Scientist: The target is a thioesterase from Actinomycetes: MDAYGHVNNVVYLRYLEEARVDMLFVHAPTQGASRLAEGVVVAKHEIEYLKPLRFRPEPIRVETWVTRVENASFRLAYEVRDPDVVYARAASVMVPYDLVENRPRRLLPEERKVLETFLEAA

The starting binder is this nanobody, numbered sequentially along its chain: AVQLQASGGGFVQPGGSLRLSCAASGFTDSIYAMGWFRQAPGKEREFVSAISSSGDRIGYADSVKGRFTISRDNSKNTVYLQMNSLRAEDTATYYCAAAGYSLDSGELKIYWGQGTQVTVSS

Predicted complex (target, then binder):
Amino acid sequence: MDAYGHVNNVVYLRYLEEARVDMLFVHAPTQGASRLAEGVVVAKHEIEYLKPLRFRPEPIRVETWVTRVENASFRLAYEVRDPDVVYARAASVMVPYDLVENRPRRLLPEERKVLETFLEAA
Amino acid sequence: AVQLQASGGGFVQPGGSLRLSCAASGFTDSIYAMGWFRQAPGKEREFVSAISSSGDRIGYADSVKGRFTISRDNSKNTVYLQMNSLRAEDTATYYCAAAGYSLDSGELKIYWGQGTQVTVSS
């Protein structure tokens, strides 16, 4: 939170992290992509701040969807919003990770299939 | 150091019930999500259930819907899995997992506990 009571950049990033955890740890595994819960890393992140968001007790809506699925990465898009207002838009390149070897790995076929269910036709 | 302590496993007859618990320590802020995975001998680890930090978002694998119930006690950073109507195919090592920030590193990661054995046999 900045000195004027607005949500600062760090707080926006936490909103996006919570949305990613919800998608990849809570929802994706219900459809068969269990290994995504084992870990992914953010290889690239972009955020565009469109309107100021004041700090408030009410939860903010974060919409998250898949925009691209590659062999060893996938792209997420985000909107931080209320029903009529978009406060920020963001995108991330995500890389699945092998925790035993501590290195990037390819998406499994079942992971690709599940990520494609989150894919939004622009 | 992050620790996830799972307990409550054991032997049970088909149709019986068990309650697993997992207490988490070593996190700085709220744990964003907690869940259960299981692994039977010779099989891949599979998702069972997960619950978000607020408790609003809950996921179940199709194979356990209606029989298992996940819940959490935020005051104790503990997640529970009530397992009813147990079947032989529920036999597995059950692993607790949590997504959160550790006190040691301050990094958001998925952390895994030691397993607890559940055996369902007549």
């Amino acid at each position: 939170m900045d000195a004027y009571g607005h949500v600062n950049n760090v707080v926006y990033l936490r909103y996006l992290e919570e949305a990613r955890v919800d998608m990849l740890f809570v929802h994706a595994p219900t459809q068969g992509a269990s290994r995504l819960a084992e870990g992914v890393v953010v290889a690239k992140h972009e955020i565009e701040y469109l309107k100021p968001l004041r700090f408030r007790p009410e939860p903010i809506r974060v919409e998250t969807w898949v925009t691209r699925v590659e062999n060893a990465s996938f792209r997420l898009a985000y909107e931080v919003r209320d029903p009529d207002v978009v406060y920020a838009r963001a995108a991330s390149v995500m890389v699945p990770y092998d925790l035993v070897e501590n290195r990037p790995r390819r998406l499994l076929p079942e992971e690709r299939k599940v990520l494609e269910t989150f894919l939004e036709a622009a | 150091a992050v620790q996830l302590q799972a307990s409550g496993g054991g032997f049970v007859q088909p149709g019986g019930s068990l309650r697993l618990s997992c207490a988490a320590s070593g996190f700085t802020d709220s744990i964003y999500a907690m869940g259960w995975f299981r692994q039977a001998p010779g099989k891949e680890r599979e998702f069972v259930s997960a619950i978000s930090s607020s408790g609003d978002r809950i996921g179940y694998a199709d194979s356990v819907k209606g029989r298992f119930t996940i819940s959490r006690d935020n005051s104790k950073n503990t997640v529970y899995l009530q397992m009813n109507s147990l079947r032989a195919e529920d036999t597995a090592t059950y692993y607790c997992a949590a997504a959160g920030y550790s006190l040691d590193s301050g990094e958001l990661k998925i952390y895994w506990g030691q397993g607890t054995q559940v055996t369902v046999s007549s």

Colleague: All structures and outcomes here are computed predictions, with no experiment behind them.

Scientist: The first trial pairs Ala99Ile with Ile110Trp in the binder's CDR3 loop. Ala99 rests against target Val21, and Ile110 against target Phe25. What does enlarging both do?

Colleague: It is predicted to diminish binding, so the starting design remains the incumbent. No reliable pose emerges. The larger side chains may crowd the target helix, but their effects cannot be separated.

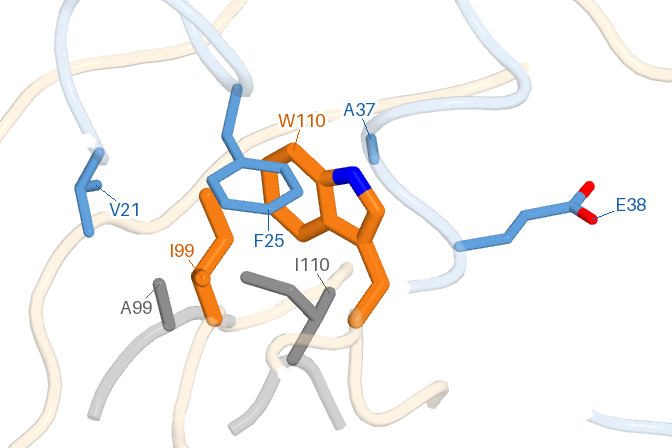
Ala99Ile and Ile110Trp, with old side chains in gray, new ones in orange, and target Val21, Phe25, Ala37 and Glu38 in blue. Here and below, any dashes link polar atoms that lie close in one sampled model; the discussion ignores those that don't recur across predictions.

Scientist: What about Arg57Tyr in CDR2? The arginine forms a salt bridge with target Asp22 and a hydrogen bond to target His27.

Colleague: That mutation is predicted to be neutral and is not kept. Tyrosine still touches His27 but loses both polar links, and binder Ala50 leaves target Val26. Meanwhile, binder Tyr32 gains hydrogen bonds to the target's Asp22 and Glu18 backbone, which may compensate.

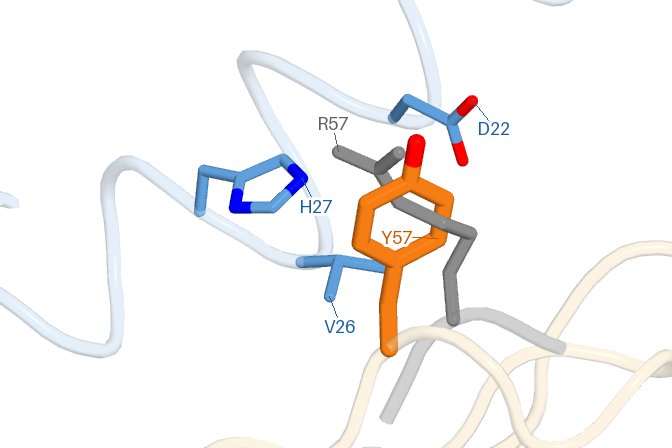
Arg57Tyr beside target Asp22, Val26 and His27.

Scientist: In the incumbent, Tyr32 of CDR1 lies against target Glu18 and Val21. How does Tyr32His fare?

Colleague: It too is predicted to be neutral, so tyrosine stays. Histidine keeps both contacts and hydrogen-bonds to the target's Asp22 and Glu18 backbone. A smaller polar ring apparently does a comparable job.

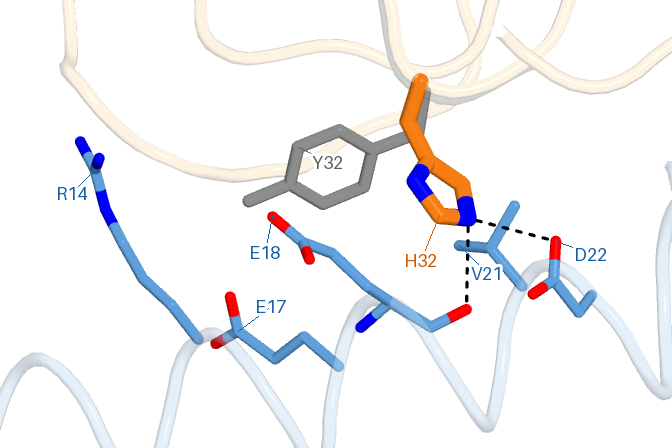
Tyr32His among target Arg14, Glu17, Glu18, Val21 and Asp22.

Scientist: Next come Met34Phe in CDR1 and Gly59Tyr in CDR2, together. Met34 only grazes target Phe25, as Gly59 does target Val26 and Thr30.

Colleague: The pair is predicted to be strongly deleterious and is dropped. The binder cannot be placed with confidence. Light contact may not mean there is room for a ring, though this trial cannot apportion blame.

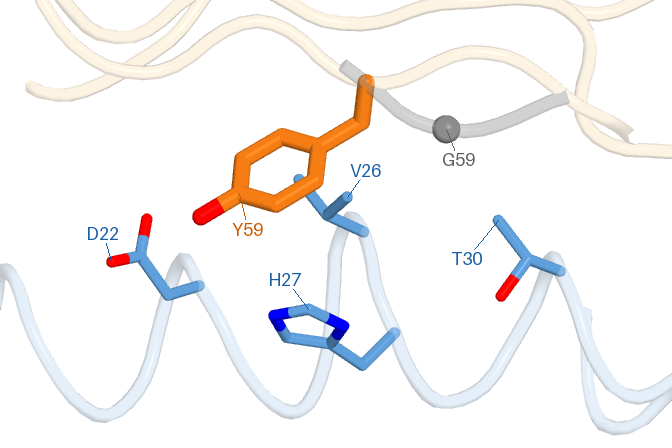
Gly59Tyr near target Asp22, Val26, His27 and Thr30.

Scientist: And Tyr32Asp, replacing the binder's ring against target Glu18 and Val21?

Colleague: Aspartate is predicted to diminish binding, and the incumbent stands. With no dependable pose, I can only infer why: unlike histidine, it offers no ring, and it brings negative charge toward an acidic stretch of helix.

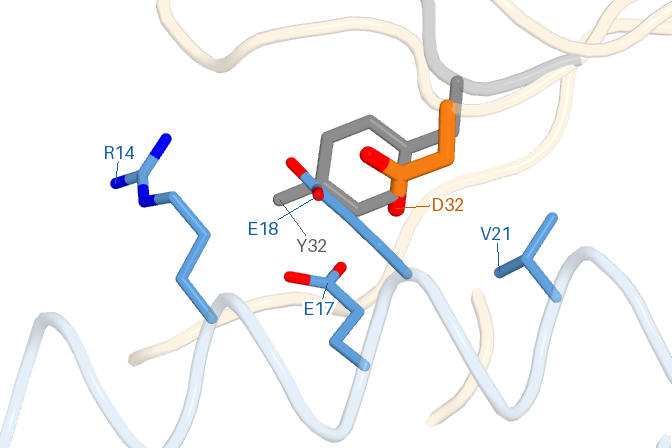
Tyr32Asp with target Arg14, Glu17, Glu18 and Val21.

Scientist: Ser102Gly changes a CDR3 residue that has no consistent contact with the target. Does it matter?

Colleague: It is predicted to be beneficial, and this variant becomes the incumbent. Glycine makes no lasting contact either, and binder Tyr101 stops touching target Arg14, so the contacts do not explain the gain. Perhaps glycine allows the loop a more comfortable backbone conformation.

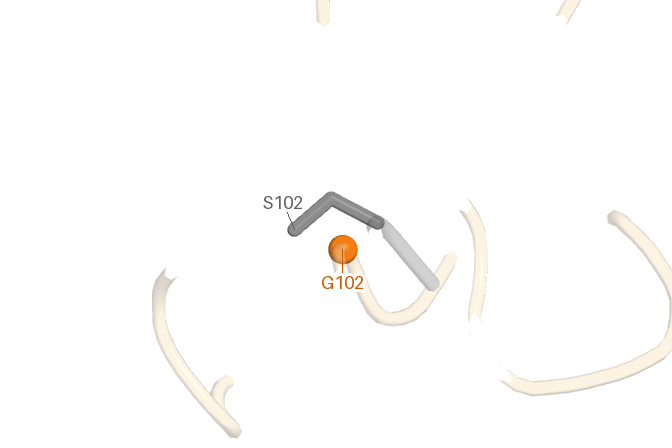
Ser102Gly, with no target residue near enough to be drawn.

Scientist: On that background, take Tyr32Lys with Ala97Met. Binder Tyr32 now hydrogen-bonds to target Glu17 besides touching Glu18 and Val21, while Ala97 in CDR3 meets target Phe25.

Colleague: Together they are predicted to diminish binding sharply, and neither is retained. There is no trustworthy pose. Lysine's charge might suit the glutamates, but losing the ring or crowding Phe25 with methionine could outweigh that.

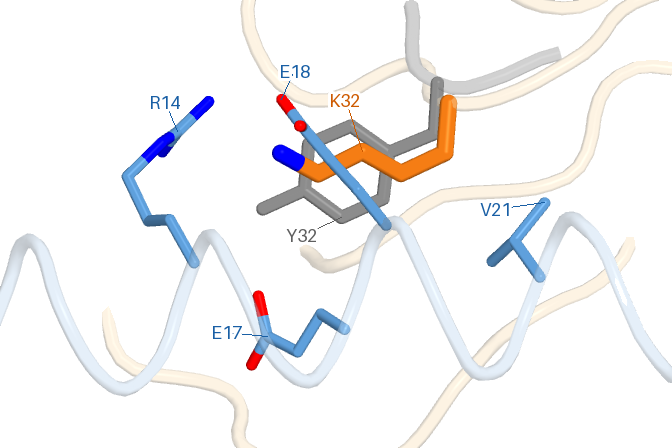
Tyr32Lys, laid onto the earlier design's pose, with target Arg14, Glu17, Glu18 and Val21.

Scientist: What happens with Tyr101Val plus Ile110Thr, both in CDR3? Tyr101 touches and hydrogen-bonds to target Glu17, and Ile110 leans on target Phe25.

Colleague: The combination is predicted to boost binding, and both mutations enter the incumbent. Valine still touches Glu17, without the hydrogen bond. Threonine hydrogen-bonds to the backbone of target Ala37 and contacts Glu38. Binder Leu108 trades target Glu17 for Val40, pairing with it backbone to backbone, and binder Ala99 shifts from target Val21 to Phe25. Binder Asp29 loses its salt bridge to target Arg14.

The likely advantage is that CDR3 settles against the target strand containing Val40, although neither mutation can be credited alone.

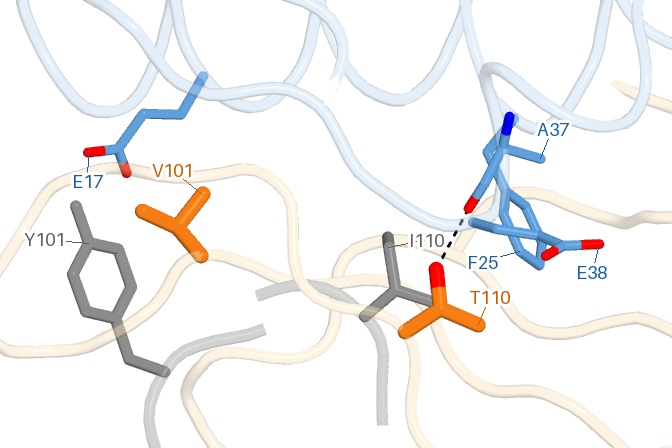
Tyr101Val and Ile110Thr with target Glu17, Phe25, Ala37 and Glu38.

Scientist: Now Gly59Tyr comes by itself, where the binder's glycine just brushes target Val26 and Thr30.

Colleague: Alone, it is predicted to be severely deleterious, so glycine stays. Tyrosine reaches target Val26 and His27, and the binder framework gains contacts. However, binder Ala50 loses Val26, and binder Arg57 no longer packs against target Asp22. The ring may disturb the seating of CDR2 at a cost the added contacts cannot repay.

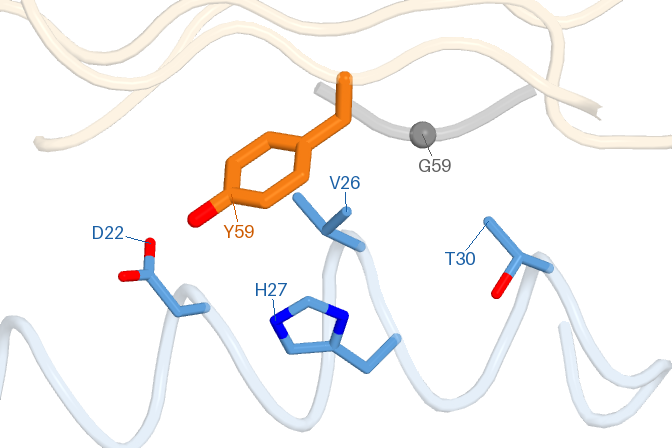
Gly59Tyr alongside target Asp22, Val26, His27 and Thr30.

Scientist: Binder Ala99 currently sits against target Phe25. What does Ala99Phe do?

Colleague: It is predicted to diminish binding greatly and is set aside. No credible pose results. Aromatic rings can stack well, but this space probably accommodates little more than alanine's methyl group.

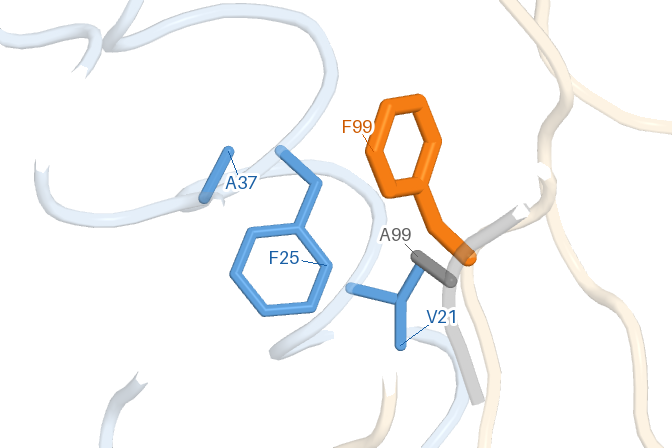
Ala99Phe near target Val21, Phe25 and Ala37.

Scientist: Suppose the same Ala99Phe comes with Ala50Leu in CDR2, where alanine touches target Phe25 and Val26.

Colleague: That pair is also predicted to be highly deleterious, leaving the incumbent unchanged. The variant's placement is uncertain. Since Ala99Phe does so poorly alone, this says little about leucine beyond its failure to rescue the design.

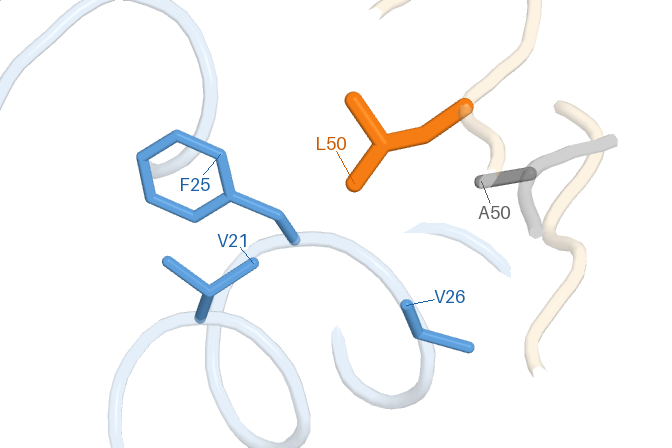
Ala50Leu beside target Val21, Phe25 and Val26.

Scientist: How about Ala33Leu in CDR1 with Ala99Val? Both alanines contact target Phe25.

Colleague: These are predicted to diminish binding steeply, and both alanines remain. There is no convincing pose to inspect. Overfilling the space around Phe25 would fit every replacement tried at binder position 99, although valine is not tested alone.

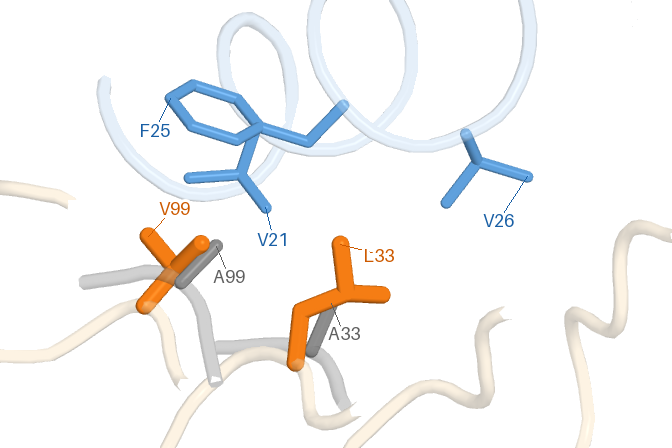
Ala33Leu and Ala99Val with target Val21, Phe25 and Val26.

Scientist: Gly35Leu changes a CDR1 glycine that hardly reaches target Phe25. What follows?

Colleague: Leucine is predicted to be strongly deleterious and is discarded. The complex has no well-defined arrangement. Glycine's lack of a side chain may be what leaves room for the target's ring.

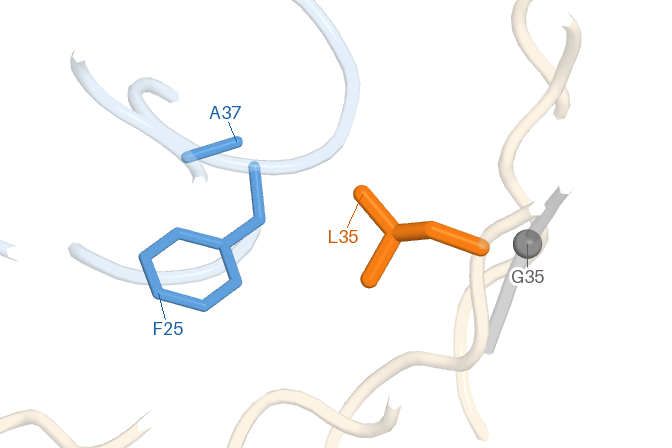
Gly35Leu near target Phe25 and Ala37.

Scientist: Then Thr110Asp. The binder's threonine hydrogen-bonds to the target's Ala37 backbone and touches Glu38.

Colleague: The incumbent keeps threonine, because aspartate is predicted to diminish binding drastically. No reliable pose is available, but chemistry suggests a reason. A charged aspartate cannot donate a hydrogen bond as a hydroxyl can, and unlike either threonine or the earlier isoleucine, it could repel Glu38.

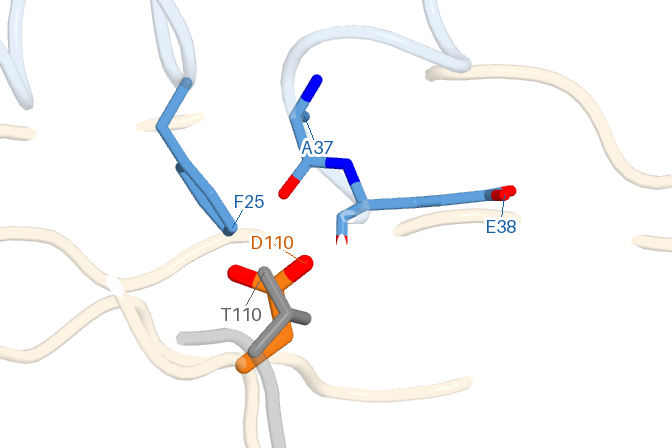
Thr110Asp with target Phe25, Ala37 and Glu38.

Scientist: What of Ala33Val with Met34Glu? In CDR1, Ala33 lies against target Phe25, while Met34 only skims it.

Colleague: This pairing is predicted to be severely deleterious and goes no further. Its pose is unresolved. Valine might crowd Phe25, or glutamate might put a charge at a position that usually faces the nanobody's core.

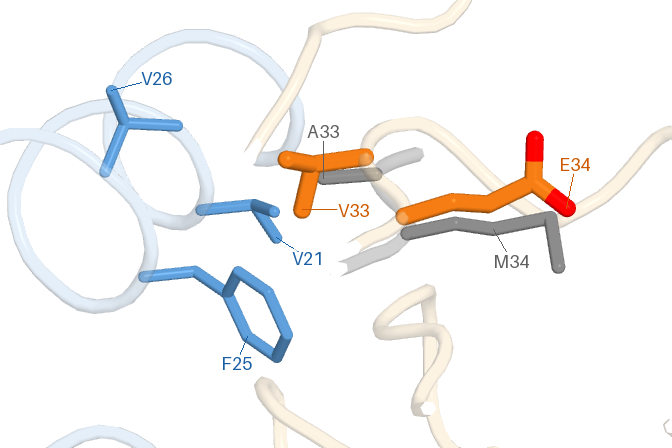
Ala33Val and Met34Glu beside target Val21, Phe25 and Val26.

Scientist: Another trial combines Ala33Pro, at that same contact with target Phe25, and Glu107Tyr in CDR3, where glutamate rests on target Val41.

Colleague: The two are predicted to diminish binding greatly, so neither carries forward. Proline touches target Val21 and Phe25, tyrosine touches target Val41 and Leu99, and binder Gly106 forms a backbone hydrogen bond with target Val42. But binder Tyr32 loses its hold on target Glu17 and Glu18. Proline may distort CDR1, though its effect is not isolated.

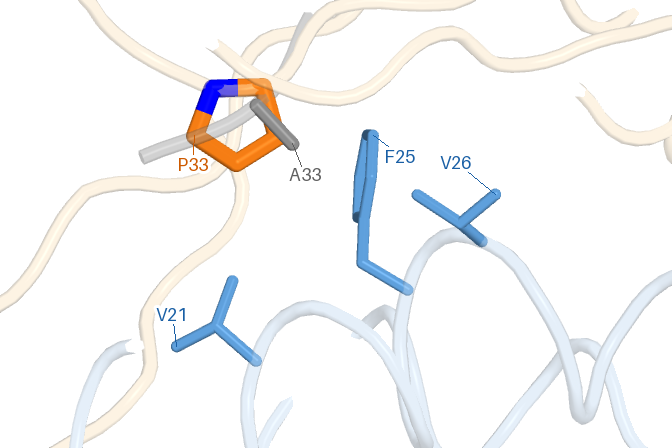
Ala33Pro with target Val21, Phe25 and Val26.

Scientist: And Glu107Leu alone, replacing the binder's glutamate on target Val41?

Colleague: Leucine is predicted to be beneficial and joins the incumbent. It contacts both Val41 and Leu99 of the target. Binder Lys109 also reaches that Leu99, binder Leu108 meets target Arg20, and binder Thr110 adds a backbone-to-backbone hydrogen bond with target Ala37. A nonpolar side chain probably suits this hydrophobic patch better than a carboxylate, which is costly to shield from water.

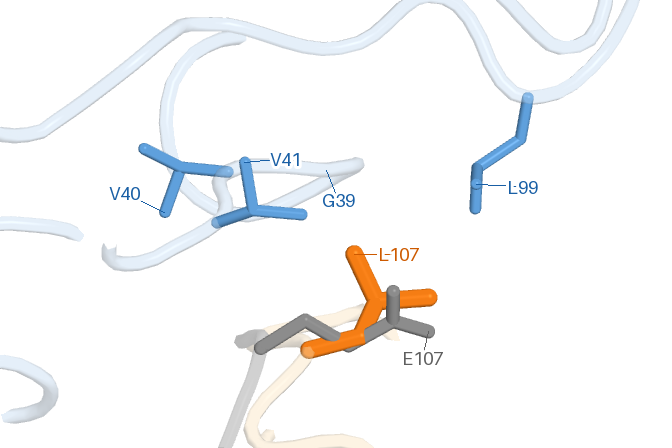
Glu107Leu near target Gly39, Val40, Val41 and Leu99.

Scientist: Next door is Leu108Gln. The binder's leucine nestles among target Arg20, Val21, Ala37 and Val40, and its backbone hydrogen-bonds to that of Val40.

Colleague: Glutamine is predicted to be deleterious, so leucine stays. It keeps the backbone bond and touches Val21 and Val40, but loses Arg20 and Ala37. Binder Thr110 moves its backbone pairing from target Ala37 to Glu38, and binder Gly106 pairs with target Val42. Those bonds apparently cannot offset placing a polar amide in a largely nonpolar pocket.

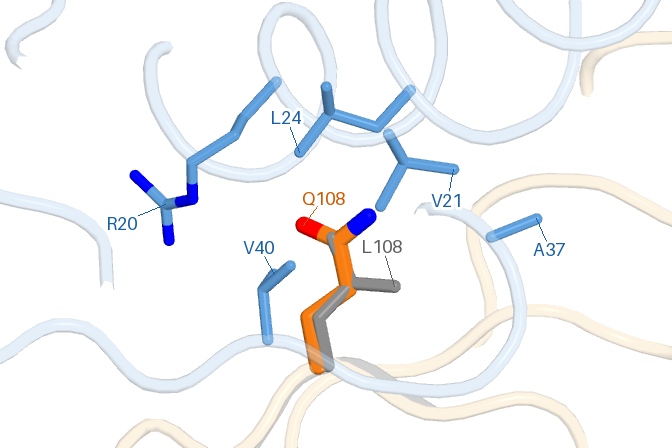
Leu108Gln among target Arg20, Val21, Leu24, Ala37 and Val40.

Scientist: Which design ranks best overall?

Colleague: The one carrying Tyr101Val, Ser102Gly, Glu107Leu and Ile110Thr. Together these are predicted to boost binding greatly over the start, with a confidently modelled interface. Its sequence is: AVQLQASGGGFVQPGGSLRLSCAASGFTDSIYAMGWFRQAPGKEREFVSAISSSGDRIGYADSVKGRFTISRDNSKNTVYLQMNSLRAEDTATYYCAAAGVGLDSGLLKTYWGQGTQVTVSS

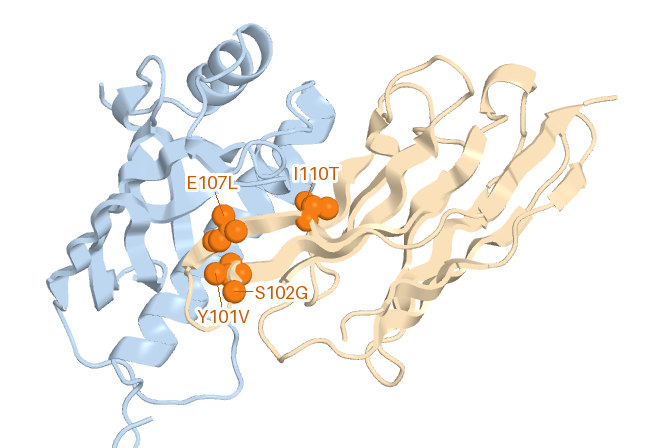
The whole final complex, with the target in pale blue, the binder in pale orange and side chains that differ from the start as orange spheres.

Scientist: So what does this target want from a binder?

Colleague: The predictions favor a hollow for target Phe25, lined by the binder's small Ala33, Ala50, Ala97 and Ala99 together with framework Phe37. Along the same target helix, they favor a polar ring at binder position 32, where tyrosine and histidine rank alike. Binder Arg57 pairs with target Asp22, though tyrosine is tolerated there.

In CDR3, they favor glycine at 102, leucine at 107 against target Val41 and Leu99, and leucine at 108, whose backbone pairs with target Val40. Threonine at 110 offers a hydroxyl to the target's Ala37 backbone, with its benefit seen only alongside binder Val101.

They disfavor aspartate at binder positions 32 and 110, near target glutamates, as well as glutamine at 108 and bulk at 35, 59 or 99. Larger residues at 33, 50 and 97 also rank poorly, though only paired mutations speak to those. Around target Phe25, the predictions favor leaving room.